How do you grip a patch that is oily in the middle and charged around the edge? That is the problem posed by this site on an ASCH domain-containing protein from a Candidatus Bathyarchaeota archaeon. Phenylalanines and valines sit on its helices, with lysine, arginines and a loop bearing aspartates nearby.

Target sequence: MPLFMVKKEAFDSCRFGKRDVDLRAVKPQWKNSKVGDIATIQCGRNLLRKRITKVHRGSLARIFKDVNYKRIFPEASTVFEAVRATRELYPDADEFMAFELEDII

Our starting point is a helical minibinder of 93 residues: QLSEEERQARQLRILEFFDRNMQQLLRLGREAARDGQRGLARTAYRLKDMLQNAMENNGGDVAYAFEILARVEREIARLARRMRRARRRRRRR

This is the structural model for those sequences.
């Protein structure tokens, strides 16, 4: 079960449904996560649980072709702002995963 | 014609052009390294880093993006030619 640590703004966006995709550099702790897995979104002591409904993997260009960047970065005005935001989080990564998430009822 | 959807499609196409060229430069750099052509490999990786920086900082400037992509595509062609020549010279020894 992958754990996605996020800052407060991202957590709140997930809670209100504005952010329903999580973007990560490929790393061992989530590279084998798959459709159907339950992901935990965490900010401090606050948790949200979501089901993974789709997994994308590739360069940022490939991911943003298939996934609207506003689902990851609702505050971004252009895809290039989303690219820069991603690079600030992962300055050395060249391969990424995007996890589409839905609420668990 | 120039809807928000069309504007976003153009931005994604530009991002794809950057990505395609960066992937080609990485491929050429690995090939040059395998051939022992360290200078050519370094050139490929430097060009890839230049494209990545341009994409991240200026990709939204359409005129700049097409200008830098056109220049880098020419440099890729030159680099590929240099690699072929270096390979031929090595085989003759």
């Amino acid at each position: 079960m992958p754990l996605f640590m996020v800052k407060k703004e991202a957590f709140d966006s997930c809670r209100f449904g504005k952010r329903d995709v999580d973007l990560r550099a490929v790393k061992p702790q989530w590279k084998n996560s798959k459709v159907g897995d339950i992901a935990t979104i965490q900010c401090g002591r606050n948790l949200l649980r979501k089901r993974i409904t789709k997994v994308h993997r590739g360069s940022l260009a490939r991911i943003f072709k298939d996934v609207n960047y506003k689902r990851i970065f609702p505050e971004a005005s252009t895809v290039f702002e989303a690219v820069r935001a991603t690079r600030e989080l992962y300055p050395d990564a060249d391969e990424f995963m995007a996890f589409e998430l839905e609420d668990i009822i | 014609q120039l809807s928000e959807e069309e504007r976003q499609a153009r931005q994604l196409r530009i991002l794809e052009f950057f990505d395609r060229n960066m992937q080609q430069l990485l491929r050429l750099g690995r090939e040059a390294a395998r051939d022992g052509q360290r200078g050519l490999a370094r050139t490929a990786y430097r060009l890839k880093d230049m494209l990545q920086n341009a994409m991240e900082n200026n990709g939204g400037d359409v005129a700049y993006a097409f200008e830098i992509l056109a220049r880098v595509e020419r440099e890729i062609a030159r680099l590929a030619r240099r690699m072929r020549r270096a390979r031929r010279r090595r085989r003759r020894r």

Every structure and outcome here comes from computation, and none from experiment. Each trial mutates the binder and compares it with the baseline, the best design so far.

## Trial 1

Problem: Would adopting Q8H and L15N improve predicted binding?

Solution: No, it is a large setback, with no reliable pose. In the baseline, L15 on the binder's first helix nestles against target A61, F64, F80 and V83. Polar asparagine probably suits that greasy patch poorly, though Q8, which grazes target N68 and Y69, changes too.

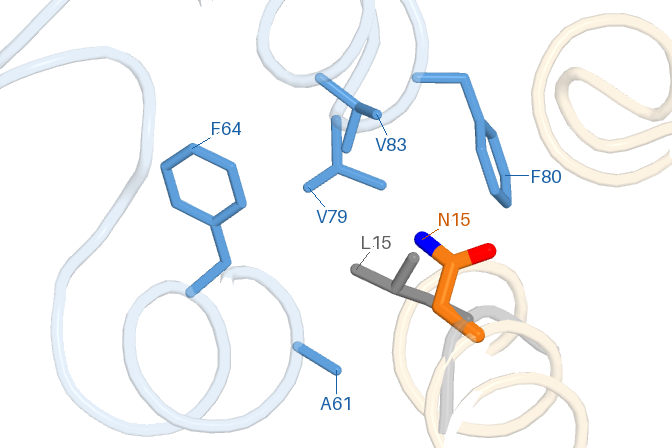
L15N on the earlier pose near target F64, F80 and V83, with the old side chain gray, the new one orange and target residues blue. Dashes in these pictures mark polar contacts in a single prediction; the text counts only contacts that most of the models share.

## Trial 2

Problem: Is the Q8T, Q11R, E16Q, E56K variant predicted to bind more tightly or more loosely?

Solution: Far more loosely, and its placement is uncertain. Binder Q11 rests on target T78 and F80, while E16 and E56 form salt bridges with target K65 and R87. Making the binder more positive beside these basic residues may cause repulsion.

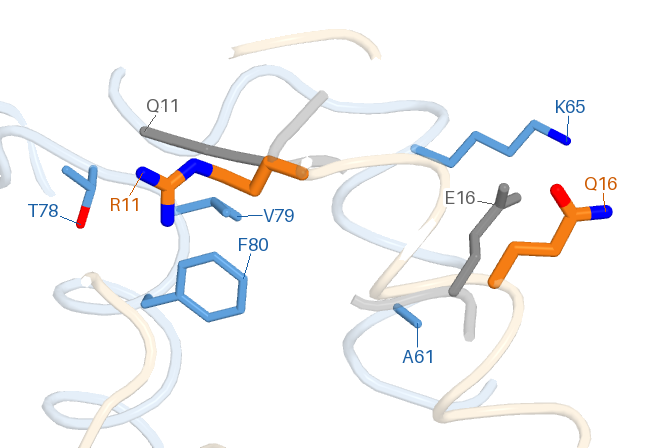
Q11R and E16Q on the earlier pose, near target K65, T78 and F80.

## Trial 3

Problem: Is predicted binding preserved, improved or reduced following L12M, I14R, L15N and E56T?

Solution: Greatly reduced, with no dependable pose. Binder L12 normally touches target F64 and V79, and I14 touches F80. Methionine stays oily, but arginine and asparagine plausibly spoil the helix's nonpolar face.

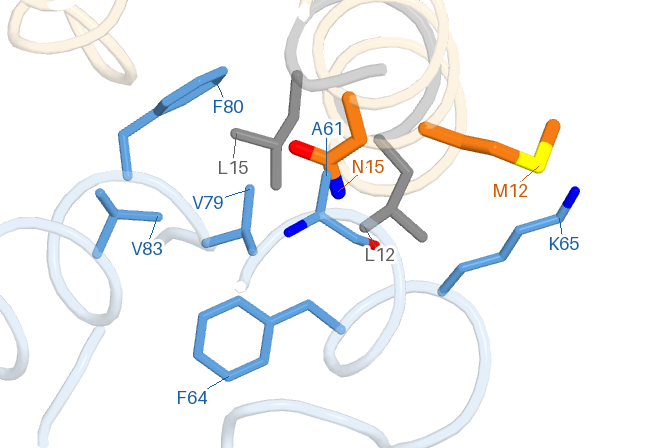
L15N and L12M on the earlier pose, near target F64, V79 and F80.

## Trial 4

Problem: Do L12F, L15K, E56D and G60A reduce predicted binding?

Solution: Yes, sharply, and no clear pose emerges. Lysine at binder position 15 is a likely culprit, since burying a charge against target F64 and F80 means stripping away its water.

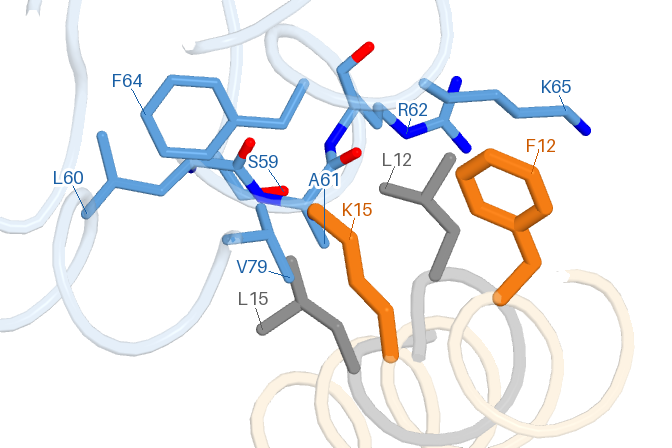
L15K and L12F on the earlier pose, near target A61, F64 and V79.

## Trial 5

Problem: Would switching to L12E, I14L, L15K and E56R help in the model?

Solution: No, it is much worse, with no settled pose. Two leucines that cover target F64 become charged, and a glutamate paired with target R87 turns positive. Either could be costly.

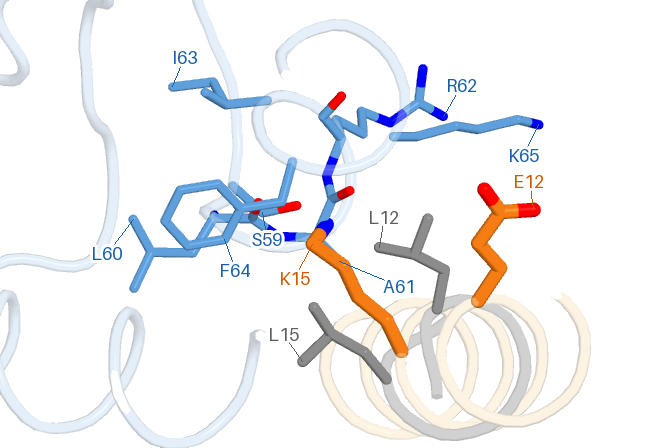
L15K and L12E on the earlier pose, near target A61, F64 and K65.

## Trial 6

Problem: Should we expect a tighter or looser grip from Q11E, L12I, L15E and E16P?

Solution: Much looser, and the binder cannot be placed reliably. Glutamate brings charge to the oily patch, while proline, lacking a backbone NH, may distort the binder's first helix.

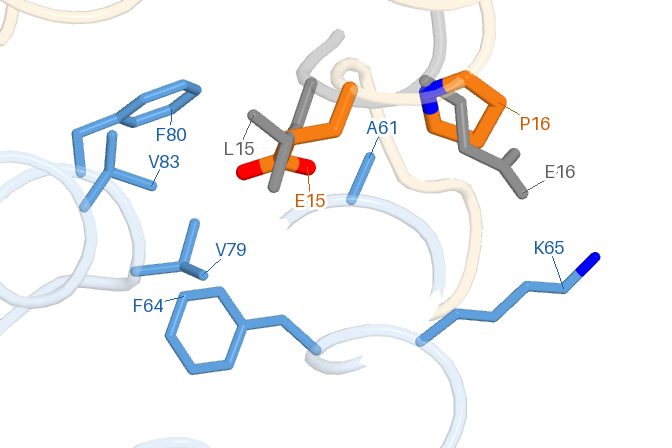
L15E and E16P on the earlier pose, near target F64, K65 and F80.

## Trial 7

Problem: How does predicted binding fare after E16L, E56D, N57Y and G59V?

Solution: It falls steeply, leaving no trustworthy pose. Leucine cannot pair with target K65. Binder N57 and loop residue G59 only skim target R84 and F80, so larger replacements might crowd that edge.

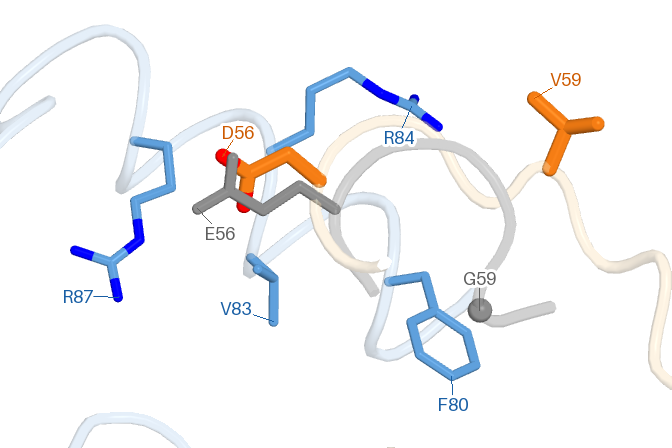
E56D and G59V near target F80, R84 and R87.

## Trial 8

Problem: Do Q11L, L12K, M55I and E56L weaken modelled binding?

Solution: Yes, greatly, and the pose is unresolved. Lysine replaces a leucine lying on target F64 and V79, a probable mismatch. The second-helix mutations, beside target V83 and R87, may contribute.

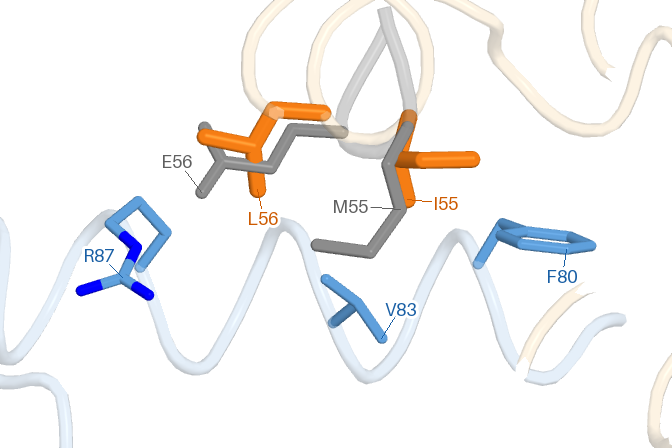
E56L and M55I on the earlier pose, near target F80, V83 and R87.

## Trial 9

Problem: Would taking on Q8H and L12M improve our predicted hit?

Solution: Yes, and both enter the baseline. H8 settles against target Y69, which glutamine only brushed. M12 keeps target F64 and V79 and adds K65, while binder K48 gains a salt bridge with target D94. A ring against tyrosine and a longer, flexible oily chain both make sense, but neither is tested alone.

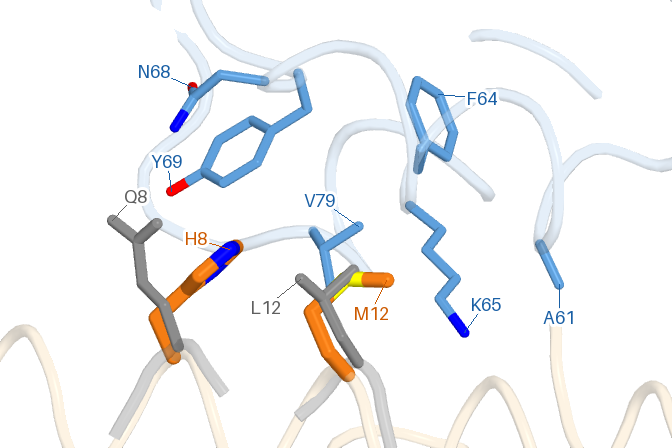
L12M and Q8H near target F64, K65, Y69 and V79.

## Trial 10

Problem: Do M12F, L15Y, D19L and G59M tighten or loosen predicted binding?

Solution: They loosen it greatly, and the binder shifts pose. Y15 loses target A61 and F64, which F12 now touches. D19 had hydrogen-bonded to target S59, whereas L19 lies against F80, V83, R84 and R87. Extra oily bulk apparently cannot substitute for the original fit.

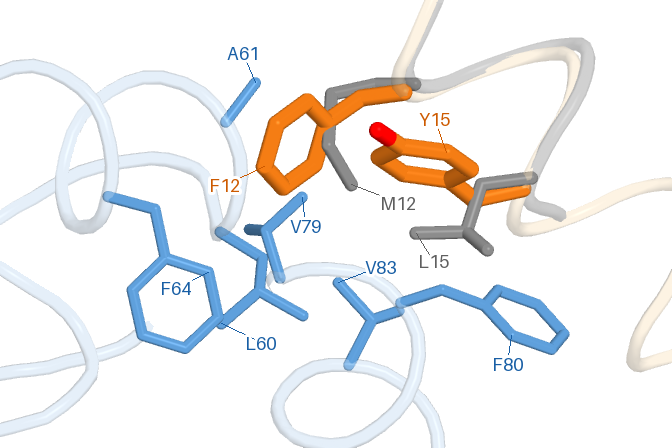
M12F and L15Y near target F64, V79 and F80, with the old binder laid onto the new pose.

## Trial 11

Problem: Is computed binding preserved, improved or reduced with M55Q and V62L?

Solution: Greatly reduced. Yet Q55 sits closer against target F80 and V83 than methionine did, and binder position 62, on the third helix, has no stable target contact either way. The contacts don't explain this loss.

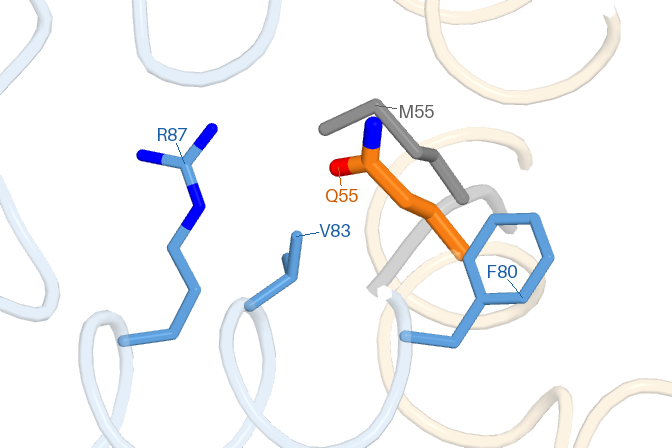
M55Q near target F80, V83 and R87.

## Trial 12

Problem: Do M12L, Q52R, G59I and G60A reduce predicted binding?

Solution: Yes, they do. L12 holds only target F64, and binder L15 loses target F80. R52 forms a salt bridge with target D94 but approaches positively charged R87. Thinner packing and repulsion may outweigh that bridge and I59's new contacts with target F80 and R84.

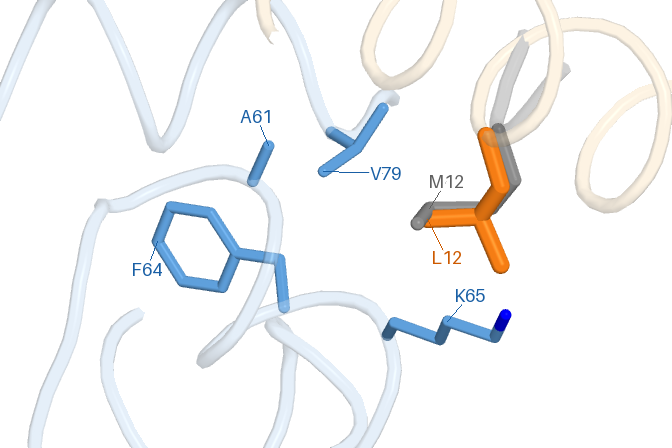
M12L near target F64, K65 and V79.

## Trial 13

Problem: Would H8V, Q52F, E56Y and G60H give a better predicted binder?

Solution: No, a far poorer one, without a convincing pose. Valine removes the ring lying on target Y69, and three new rings may overcrowd the region around target F80 and R87.

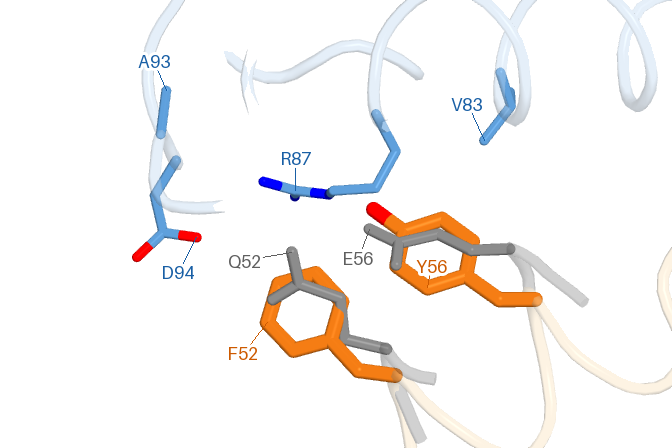
E56Y and Q52F on the earlier pose, near target R87, A93 and D94.

## Trial 14

Problem: Is the M12I, Q23E, K48N, M55Q variant expected to hold more tightly or more loosely?

Solution: Far more loosely, with its position in doubt. Asparagine cannot replace K48's salt bridge with target D94, and branched isoleucine may lack methionine's reach across target F64, K65 and V79.

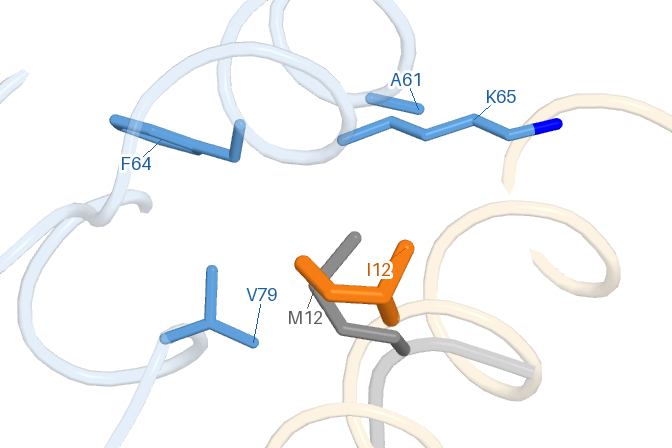
M12I near target F64, K65 and V79.

## Trial 15

Problem: What happens to predicted binding with L15Q and E56D?

Solution: It drops heavily, and no firm pose remains. Aspartate keeps the charge facing target R87 but shortens the chain. Glutamine again puts a polar group on the oily patch, the likelier problem.

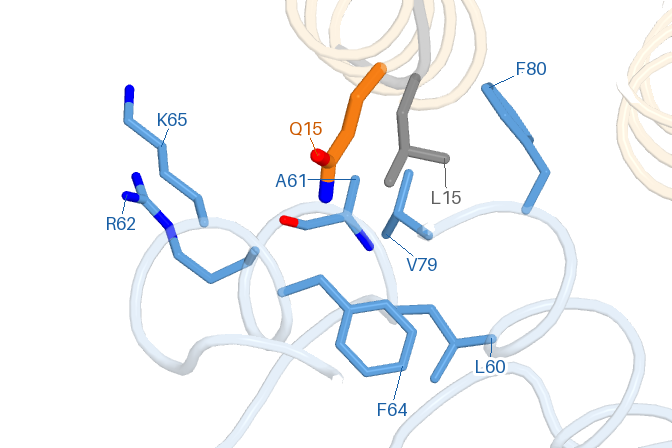
L15Q on the earlier pose, near target A61, F64 and F80.

## Trial 16

Problem: Do H8L, L15W, M55L and E56W lower predicted affinity?

Solution: Yes, severely, with no credible pose. Tryptophan is hydrophobic but may be too large for leucine's place between target F64 and F80, suggesting that shape matters too. The other mutations cloud that reading.

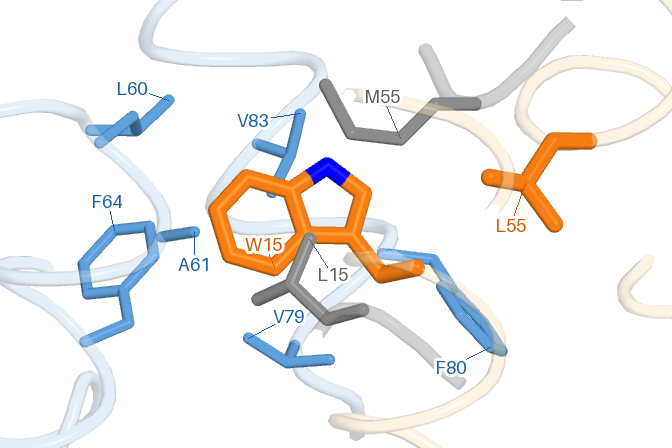
L15W and M55L near target F64, F80 and V83.

## Trial 17

Problem: Would N58H and G60A improve on the baseline in the model?

Solution: No, it's a lateral change, and the baseline stays. In this binder loop, position 58 remains free of steady target contact and position 60 still just grazes target F80. Binder Q52 and M55 move against target R87 and F80 without evident benefit.

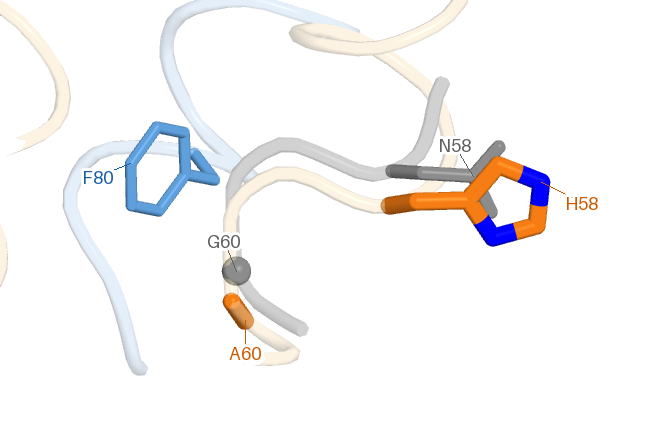
G60A and N58H near target F80.

## Trial 18

Problem: Do Q37E, T43R, E56A and F66R make predicted binding tighter or looser?

Solution: Tighter, and all four are kept. A56 gives up the salt bridge but still touches target R87 and gains a backbone hydrogen bond to R84. Binder Q52 and M55 settle onto target R87 and V83. Small alanine may let the second helix sit closer, though the other three mutations, without steady target contacts, could help indirectly.

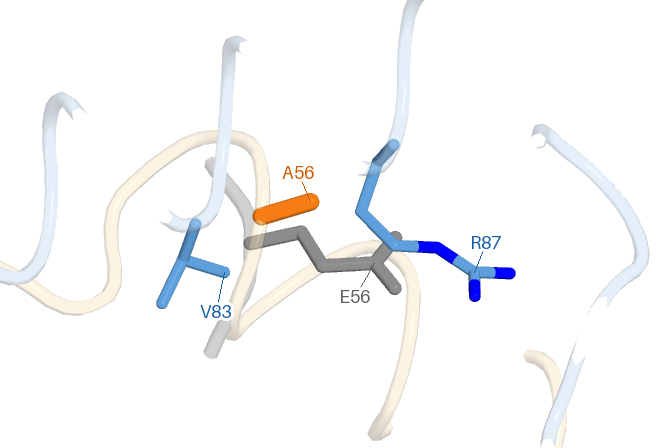
E56A near target V83 and R87.

## Trial 19

Problem: Is predicted binding preserved, improved or reduced following M22L, D49R, M55Q and N57R?

Solution: Improved, and all four are kept. R49 reaches target D92, where the former aspartate would offer a like charge. Binder K48 hydrogen-bonds to that residue's backbone, while L26 and Q11 gain target D94 and V79. These gains seemingly outweigh losing N57's backbone hydrogen bond to target R84 and E16's bridge to K65. L22 makes no steady contact, and Q55 stays on target V83, so M55Q's part in earlier losses is doubtful.

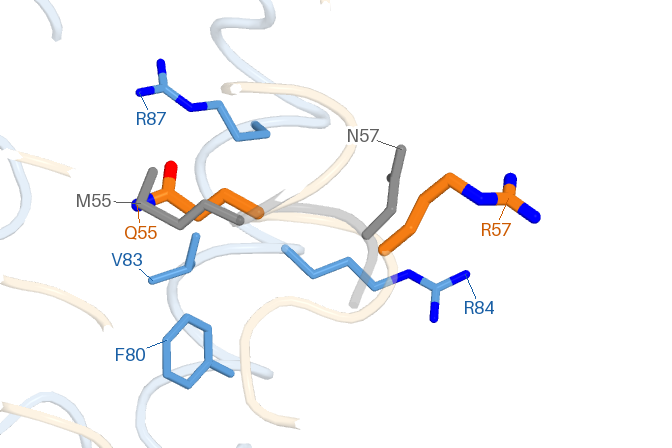
M55Q and N57R near target V83, R84 and R87.

## What the target wants

The best design combines trials 9, 18 and 19. Its modelled interface is confident, and its predicted binding is far better than the start's.

Final sequence: QLSEEERHARQMRILEFFDRNLQQLLRLGREAARDGERGLARRAYRLKRMLQNAQARNGGDVAYAREILARVEREIARLARRMRRARRRRRRR

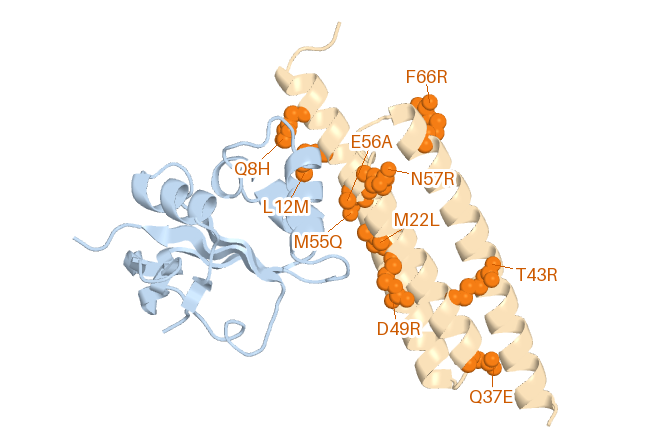
The final complex, with the target pale blue, the binder pale orange and side chains that differ from the start as orange spheres.

The predictions favor a fitted, nonpolar first helix: L15 against target A61, F64, F80 and V83, flexible M12 across F64, K65 and V79, and I14 on F80. Around these, binder H8 meets target Y69, Q11 covers T78 to F80, and D19 hydrogen-bonds to S59.

On the second helix, they favor positive K48 and R49 toward target D94 and D92, neutral Q52 hydrogen-bonding to A93 and D94, and small A56 beside R87. The original salt bridges to target K65 and R87 appear dispensable.

They disfavor polar, charged or bulky aromatic replacements for binder L15, charge at position 12, and large or positive side chains at 56. Because mutations always arrive in groups, each of these preferences remains an inference.